Nanobody edits against a Methanosarcina cell surface protein

The target, a cell surface protein from Methanosarcina or one domain of it: MGSSVQQSTAPASVDKVSTTAVKNGIATAYWLELQAYPSTNTRALWLNVDNDWRYLSKPSSNIETSVQNAFANPDVFQVKVWYSGQKIVGLVVMTK

The starting nanobody, numbered sequentially along its chain: EVQLVESGGGLVQAGGSLRLSCVASGISFGGTGNAWYRQPPGNERDWVATIGLSRIAYADSVKGRFTVSRDNAKNTLYLQMNSLEPEDTATYYCWDYEAEIWGQGTLVTVSS

Backbone model:
């Protein structure tokens, strides 16, 4: 069961009702959608982690900029992502 | 009540083609991203393709053979599968990123 696996050691910020366990990995690609089609004014950040697209609704501009800068300098920075199924629950932009 | 209903699965010979459909009710496609996943027998659910608001991405194993599309007027997501291989045998699921909900799946069996 891919994204439906439950784990007992999920990070403290995630409630552990019988849902998909929280996992983490390094993002390999991103999409930043700044205006939705059709014009719904929805912003979205997509990060590919563990061969699947993980989704963050309405990212702050600081998150958008930090992720873009990390992918512009991939030899120096990486983006570590915590996710539950396809939903991003946390991320860190950090040096390698 | 949000529902996703997949259809179009069946038995097909290797090298053949199928087109899967996923009809949404209770939500409108086009305001967020949608995806196809598949679960081979006895295995975990694997990502196949994502159609976002402005971009489409495919798993390496299906690039060039599968095409995802969306018809917002019919509230329907499609997966055109060509050059099918036995490794494509799986239950195929539709996913909506905003509603975070699966369909019930449609079984595709590719015989050699």
């Amino acid at each position: 069961m891919g994204s439906s696996v439950q784990q007992s050691t999920a990070p403290a910020s995630v409630d552990k009702v019988s849902t998909t366990a929280v996992k983490n990995g390094i993002a390999t690609a991103y999409w930043l959608e700044l205006q939705a089609y059709p014009s719904t004014n929805t912003r979205a950040l997509w990060l590919n982690v563990d061969n699947d697209w993980r989704y963050l609704s309405k990212p702050s501009s600081n998150i958008e900029t930090s992720v873009q800068n990390a992918f512009a300098n991939p030899d120096v920075f990486q983006v570590k992502v915590w996710y539950s199924g396809q939903k991003i629950v946390g991320l860190v932009v950090m040096t390698k | 009540e949000v529902q996703l209903v997949e259809s179009g699965g069946g038995l097909v010979q290797a090298g053949g083609s199928l087109r899967l459909s996923c009809v949404a009710s209770g939500i409108s496609f086009g305001g967020t991203g949608n995806a196809w996943y598949r679960q081979p027998p006895g295995n975990e659910r694997d990502w196949v393709a994502t159609i976002g608001l402005s971009r489409i991405a495919y798993a390496d194993s299906v690039k060039g053979r599968f095409t995802v599309s969306r018809d917002n007027a019919k509230n329907t997501l499609y997966l055109q599968m060509n050059s099918l291989e036995p490794e494509d045998t799986a239950t195929y699921y539709c996913w909506d990123y905003e509603a975070e909900i699966w369909g019930q799946g449609t079984l595709v069996t590719v015989s050699s």

All structures and effects on binding described here are computed predictions, not measurements.

1. What happens when the binder takes Thr32Ser in CDR1, with Thr50Asp and Leu53Ile in CDR2? The mutant scores below the starting design. Neither has a reliable placement on the target, so contacts cannot explain the drop. The start remains the working design.

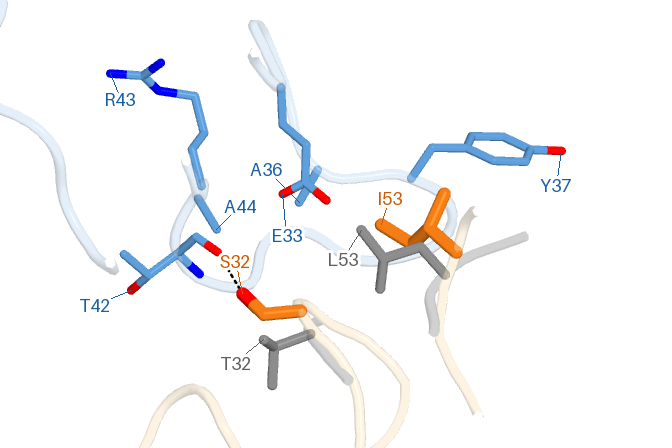
Leu53Ile and Thr32Ser near target Glu33, Tyr37 and Thr42, with the old binder laid onto the new pose, old side chains gray, new ones orange and target residues blue. Dashes in these pictures mark polar contacts in a single prediction; the text follows the consensus of the predictions, so the two can differ.

2. How do Gly30Val and Gly31Tyr in CDR1 fare alongside Ser54Asp in CDR2? Together they are computed to be unfavorable. Two flexible glycines gain side chains and a negative charge arrives, but the docking stays uncertain and the cause is unclear. The edits are dropped.

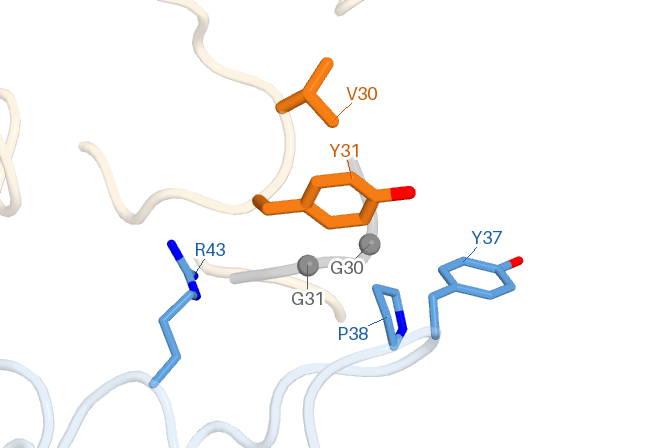
Gly31Tyr and Gly30Val with target Tyr37, Pro38 and Arg43.

3. What does Leu53Tyr in CDR2 do alone? This mutant is predicted to bind more weakly and is set aside. Tyrosine offers a ring and a hydroxyl, but in this background they yield no dependable binding mode.

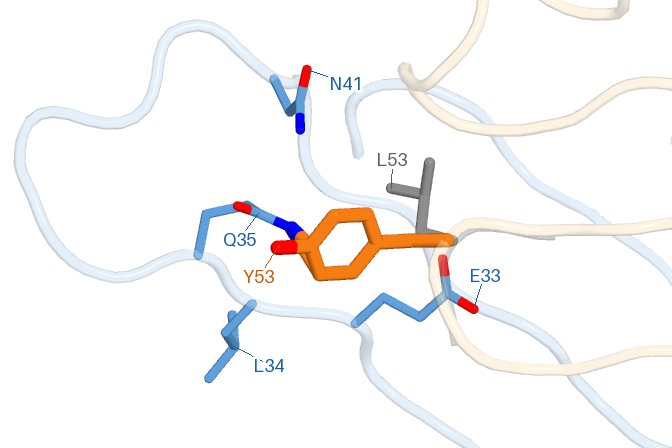
Leu53Tyr with target Glu33, Leu34, Gln35 and Asn41, the old binder laid onto the new pose.

4. What about Gly33Phe in CDR1? It scores below the working design, which stays unchanged. Adding a large ring leaves the binder's position unresolved, with no trustworthy contacts to interpret.

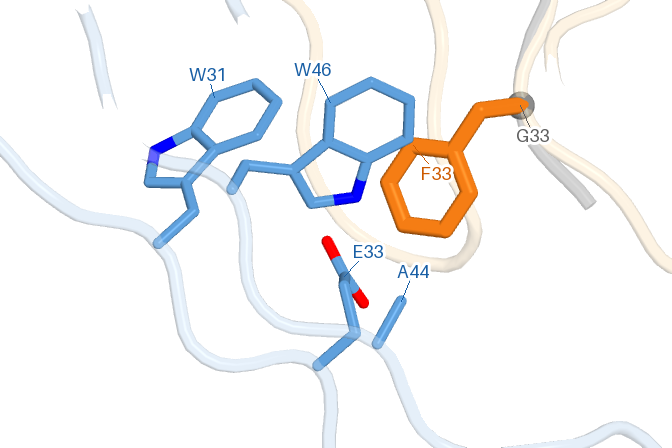
Gly33Phe with target Trp31, Glu33, Ala44 and Trp46, the old binder laid onto the new pose.

5. How does Gly33Pro combine with Thr50Val and Leu53Tyr? The mutant is predicted to bind more tightly and becomes the working design. A defined interface now appears. Pro33 rests against target Trp46 and Tyr55, and Val50 against target Trp31 and Trp46. Binder Tyr53 lies against target Glu33, Thr42 and Ala44, with a backbone hydrogen bond to Glu33 and another hydrogen bond to target Tyr55. Compact nonpolar side chains plausibly suit these aromatic residues on the target's strands. Leu53Tyr was unfavorable alone, so the gain needs at least one of its companions.

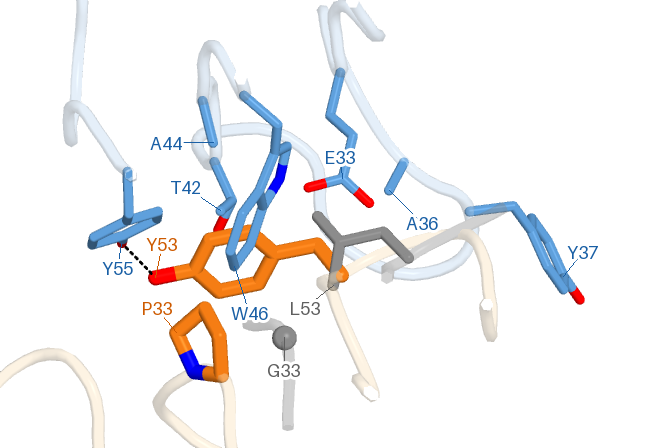
Leu53Tyr and Gly33Pro with target Glu33, Thr42, Ala44, Trp46 and Tyr55.

6. What follows from Tyr97Trp in CDR3? The score falls far below that of the working design, which is kept. Tyr97 nestles against target Trp46, Tyr55 and Gln86, whereas with tryptophan the binder has no reliable placement. The site may depend on tyrosine's particular size and shape.

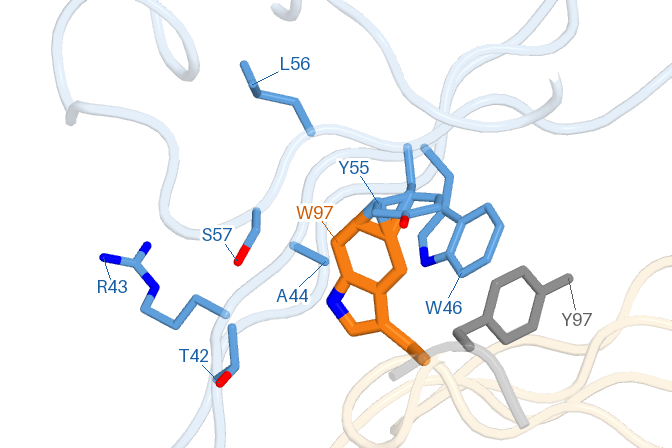
Tyr97Trp with target Trp46, Tyr55 and Ser57.

7. How do Tyr53Thr and Arg55Met in CDR2 perform with Tyr97Gln? They are computed to be strongly unfavorable and are discarded. Both tyrosines, each touching several target residues, are replaced, as is the arginine lying against target Trp31. The docking becomes uncertain. Losing two rings is a plausible cause, though no edit is isolated.

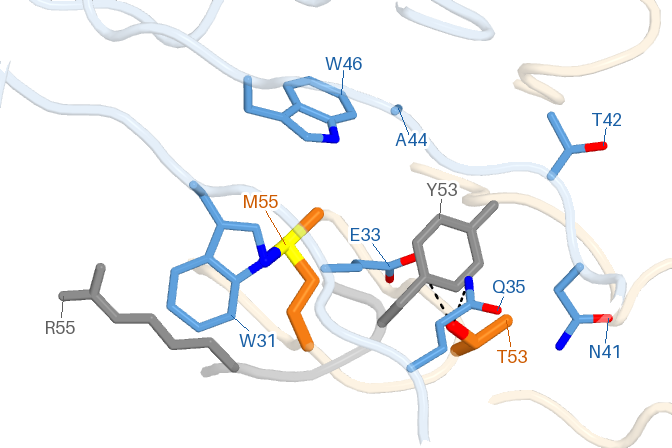
Tyr53Thr and Arg55Met with target Trp31, Glu33, Thr42 and Ala44.

8. What is the effect of Pro33Trp in CDR1? Predicted binding is much weaker, so proline stays. Its fit against target Trp46 and Tyr55 gives way to an unresolved complex. Tryptophan may be too bulky here, as phenylalanine may have been, and it also gives up proline's restraint on the backbone.

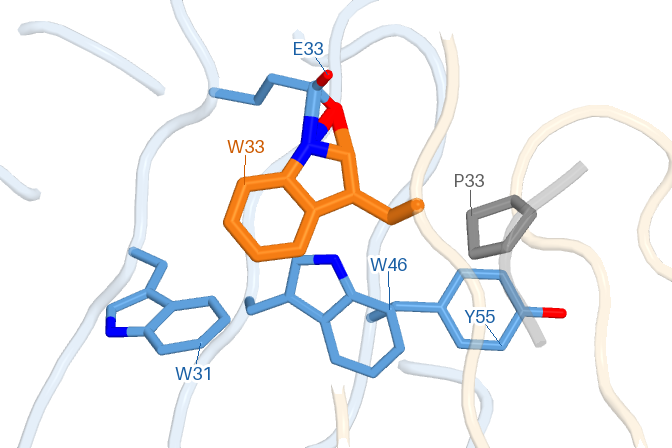
Pro33Trp with target Trp31, Glu33, Trp46 and Tyr55.

9. Where does Arg55Leu in CDR2 leave the binder? It scores above the working design and replaces it. Arginine touched only target Trp31, while leucine reaches Trp31, Glu33 and Trp46 and makes a backbone hydrogen bond to Glu33. Binder Trp47, in the framework, gains contact with target Trp31 but loses a hydrogen bond to the backbone of target Asn51. A branched hydrocarbon probably fits the two tryptophans better than a long, charged chain.

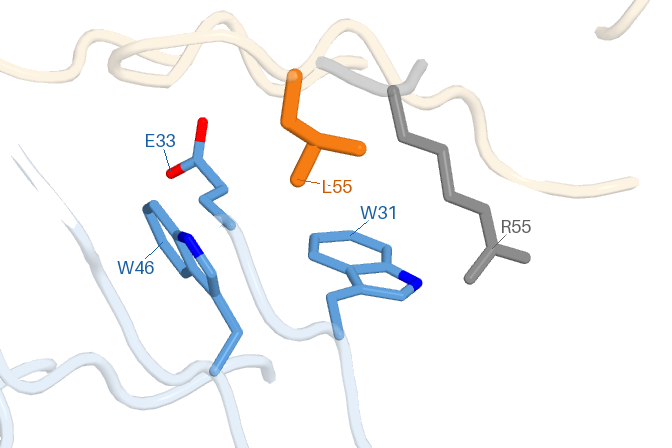
Arg55Leu with target Trp31, Glu33 and Trp46.

10. What comes of Pro33Ile, Val50Trp and Gly52Lys together? The mutant is predicted to bind far more weakly and is not kept. Pro33 and Val50 sat against the target's aromatic rings, and CDR2's Gly52 just grazed target Glu33 and Trp46. With all three enlarged, no dependable binding mode remains. Crowding is a reasonable guess, but the edits cannot be separated.

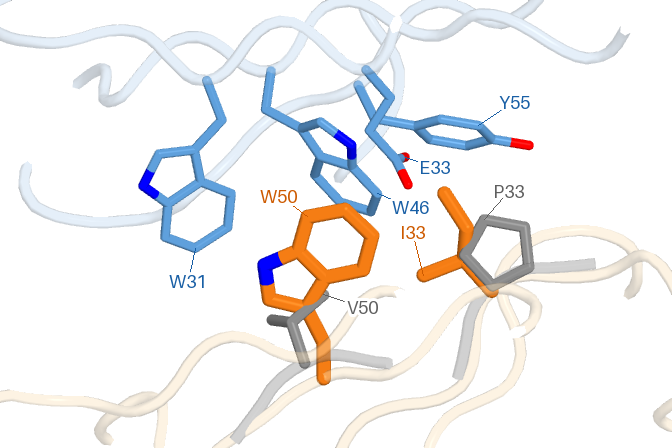
Val50Trp and Pro33Ile with target Trp31, Trp46 and Tyr55, the mutant laid onto the earlier design's pose.

11. How does Phe29Leu in CDR1 compare? It scores about level with the working design, so phenylalanine is retained. Neither side chain touches the target consistently, which probably explains the indifference.

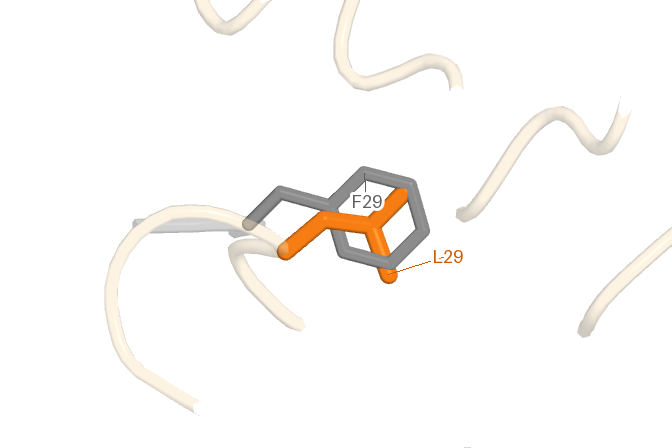
Phe29Leu, with no target residue close enough to be drawn.

12. What if CDR2 takes Val50Leu, Tyr53Leu and Leu55Thr? This combination scores far below the working design and is dropped. The original residues cover target Trp31, Glu33, Thr42, Ala44 and Trp46, whereas the mutant cannot be placed with confidence. Two of the new side chains are nonpolar, but that is evidently not enough when three close-fitting shapes change at once.

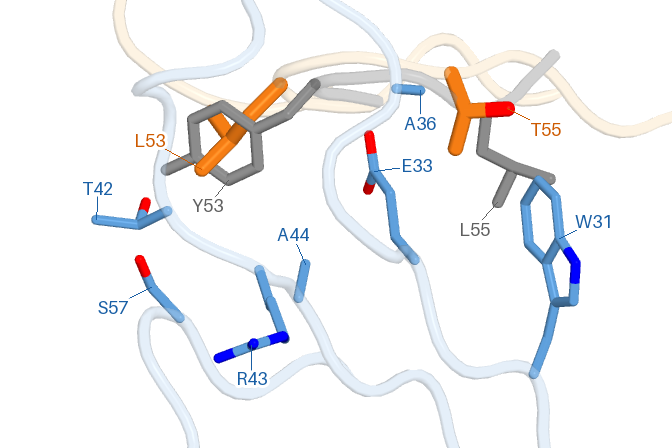
Tyr53Leu and Leu55Thr with target Trp31, Glu33, Thr42 and Ala44.

13. How does the binder respond to Gly52His, Tyr53His and Tyr97Ser? The computed effect is very unfavorable, and the working design stands. A ring replaces the glycine beside target Glu33 and Trp46, while both contacting tyrosines shrink. The interface loses its definition, perhaps through crowding, lost aromatic surface or both.

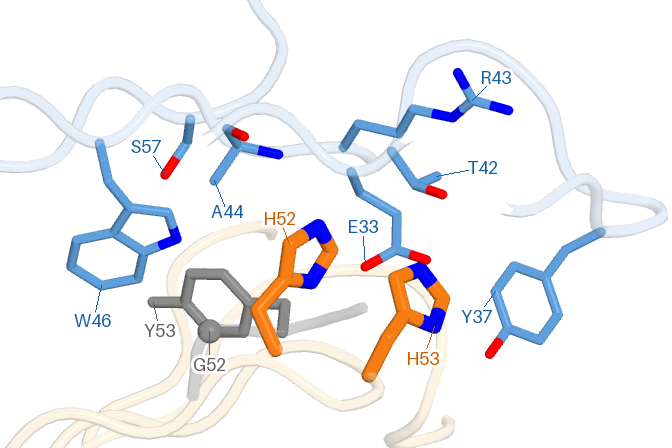
Tyr53His and Gly52His with target Glu33, Thr42, Ala44 and Trp46.

14. What do Gly31Asn, Val50Thr and Tyr53Leu do as a group? Binding is predicted to be far weaker, with no settled docking, and none is carried forward. Gly31 had no lasting contact, while Val50 met the two target tryptophans and Tyr53 met target Glu33, Thr42 and Ala44. That makes the two CDR2 edits the likelier causes.

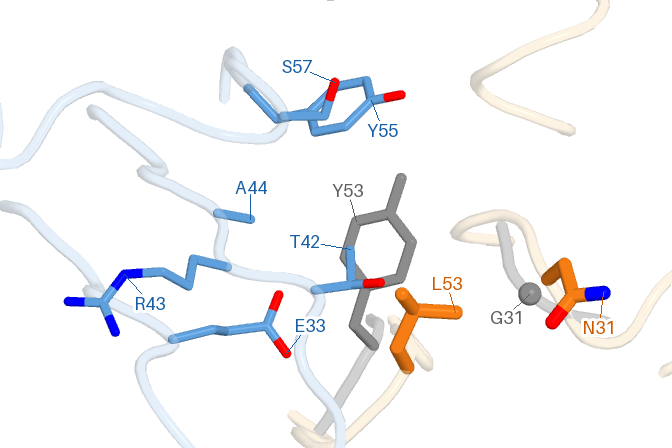
Tyr53Leu and Gly31Asn with target Glu33, Thr42 and Ala44, the mutant laid onto the earlier design's pose.

15. What does Leu55Asp do in CDR2? It scores far below the working design, so leucine remains. Leucine's contacts with target Trp31, Glu33 and Trp46 give way to an uncertain placement. Aspartate offers the rings little nonpolar surface, and its charge may be repelled by target Glu33.

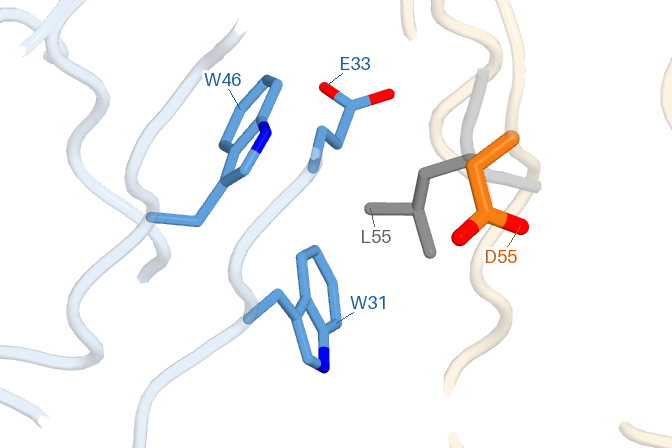
Leu55Asp with target Trp31, Glu33 and Trp46, the mutant laid onto the earlier design's pose.

16. How does Val50Thr fare by itself? It is computed to be strongly unfavorable and is not adopted. Valine lies against target Trp31 and Trp46, but with threonine the complex is no longer well defined. The two are nearly the same shape, differing by a hydroxyl in place of a methyl, which suggests that this spot needs a nonpolar side chain.

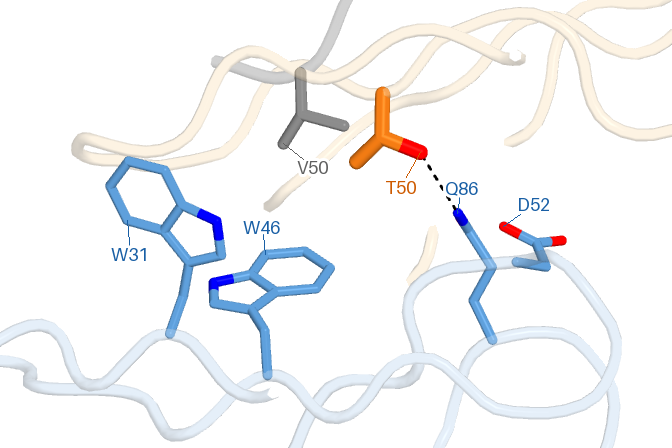
Val50Thr with target Trp31, Trp46, Asp52 and Gln86.

17. And Leu55Thr alone? The mutant is predicted to bind much more weakly, and leucine is kept. Threonine still touches target Trp31, preserves the backbone hydrogen bond to target Glu33 and adds a second hydrogen bond to it. However, it loses leucine's snug contact with Glu33 and Trp46, and binder Trp47 loses touch with target Trp31. The extra bond apparently cannot repay the lost nonpolar contact.

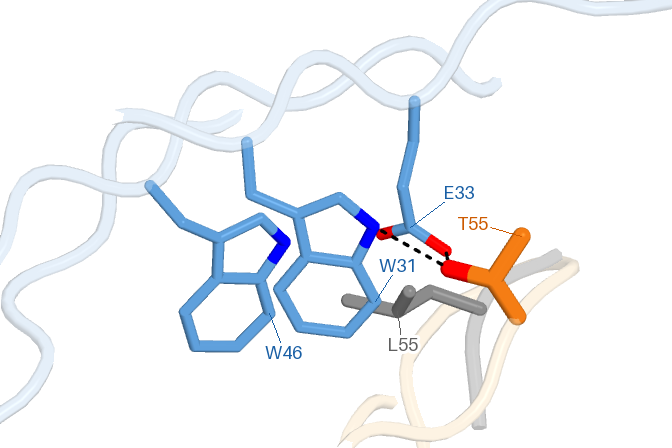
Leu55Thr with target Trp31, Glu33 and Trp46.

18. What results from Ser28Asp and Asn34Met in CDR1 with Ser54Asn in CDR2? The mutant scores above the working design and takes its place. Positions 28 and 34 make no consistent target contact before or after. Asn54 keeps serine's backbone hydrogen bond to target Glu33 and leans on target Tyr37 instead of Ala36, both in a loop. Binder Tyr53 picks up Ala36, binder Glu98 gains a hydrogen bond to target Ser57, and binder Trp102 meets target Gln86. This wider contact may explain the gain, though no single edit can be credited.

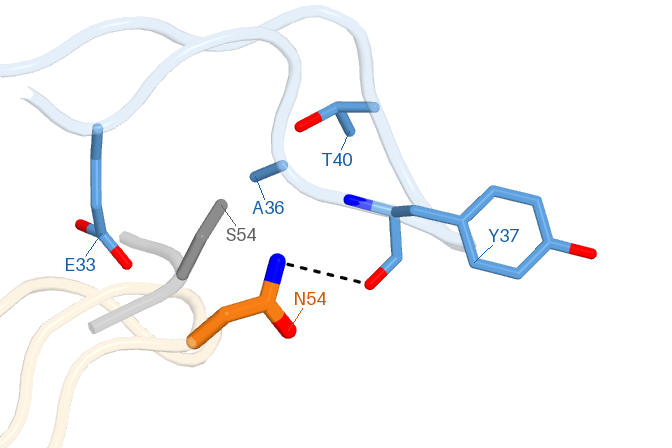
Ser54Asn with target Glu33, Ala36, Tyr37 and Thr40.

The best design overall carries Ser28Asp, Gly33Pro, Asn34Met, Thr50Val, Leu53Tyr, Ser54Asn and Arg55Leu. It scores far above the start and has a confidently predicted interface.

Its sequence: EVQLVESGGGLVQAGGSLRLSCVASGIDFGGTPMAWYRQPPGNERDWVAVIGYNLIAYADSVKGRFTVSRDNAKNTLYLQMNSLEPEDTATYYCWDYEAEIWGQGTLVTVSS

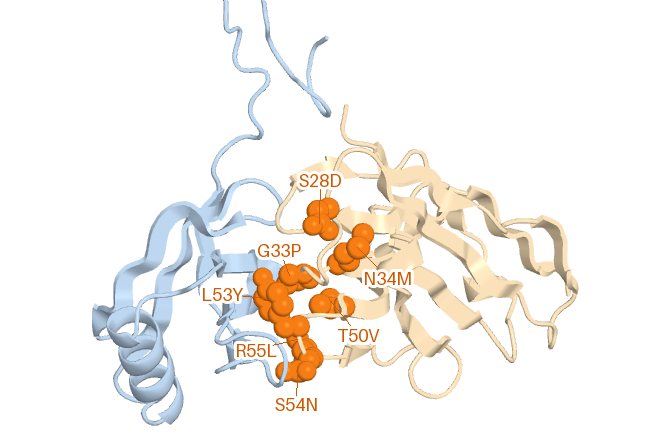
The whole final complex, with the target pale blue, the binder pale orange and side chains that differ from the start as orange spheres.

The predictions favor a binder that covers the target's Trp31, Trp46 and Tyr55 with well-fitted, largely nonpolar side chains: proline at binder position 33, valine at 50, leucine at 55 and tyrosine at 97, supported by Trp47 and Ala57. Binder residues 53 to 55 make backbone hydrogen bonds to target Glu33. Tyrosine at 53 spans target Ala36, Thr42 and Ala44, although its own contribution in this interface is never isolated.

Around that core, the modelled contacts are more polar. Binder Tyr37 hydrogen-bonds to target Asp52, binder Glu98 hydrogen-bonds to target Tyr55 and Ser57, and binder Glu100 forms a salt bridge with target Lys87. Binder Trp95 and Trp102 flank target Gln86. None of these binder positions is edited, so their preferences are untested.

The predictions disfavor large rings at binder position 33, tryptophan at 97, threonine at 50, and short polar or acidic side chains at 55. Enlarging Gly52 is also suspect, though it is tried only alongside other edits. Above all, they favor keeping nonpolar contact with the target's two tryptophans, Trp31 and Trp46, even over gaining a hydrogen bond.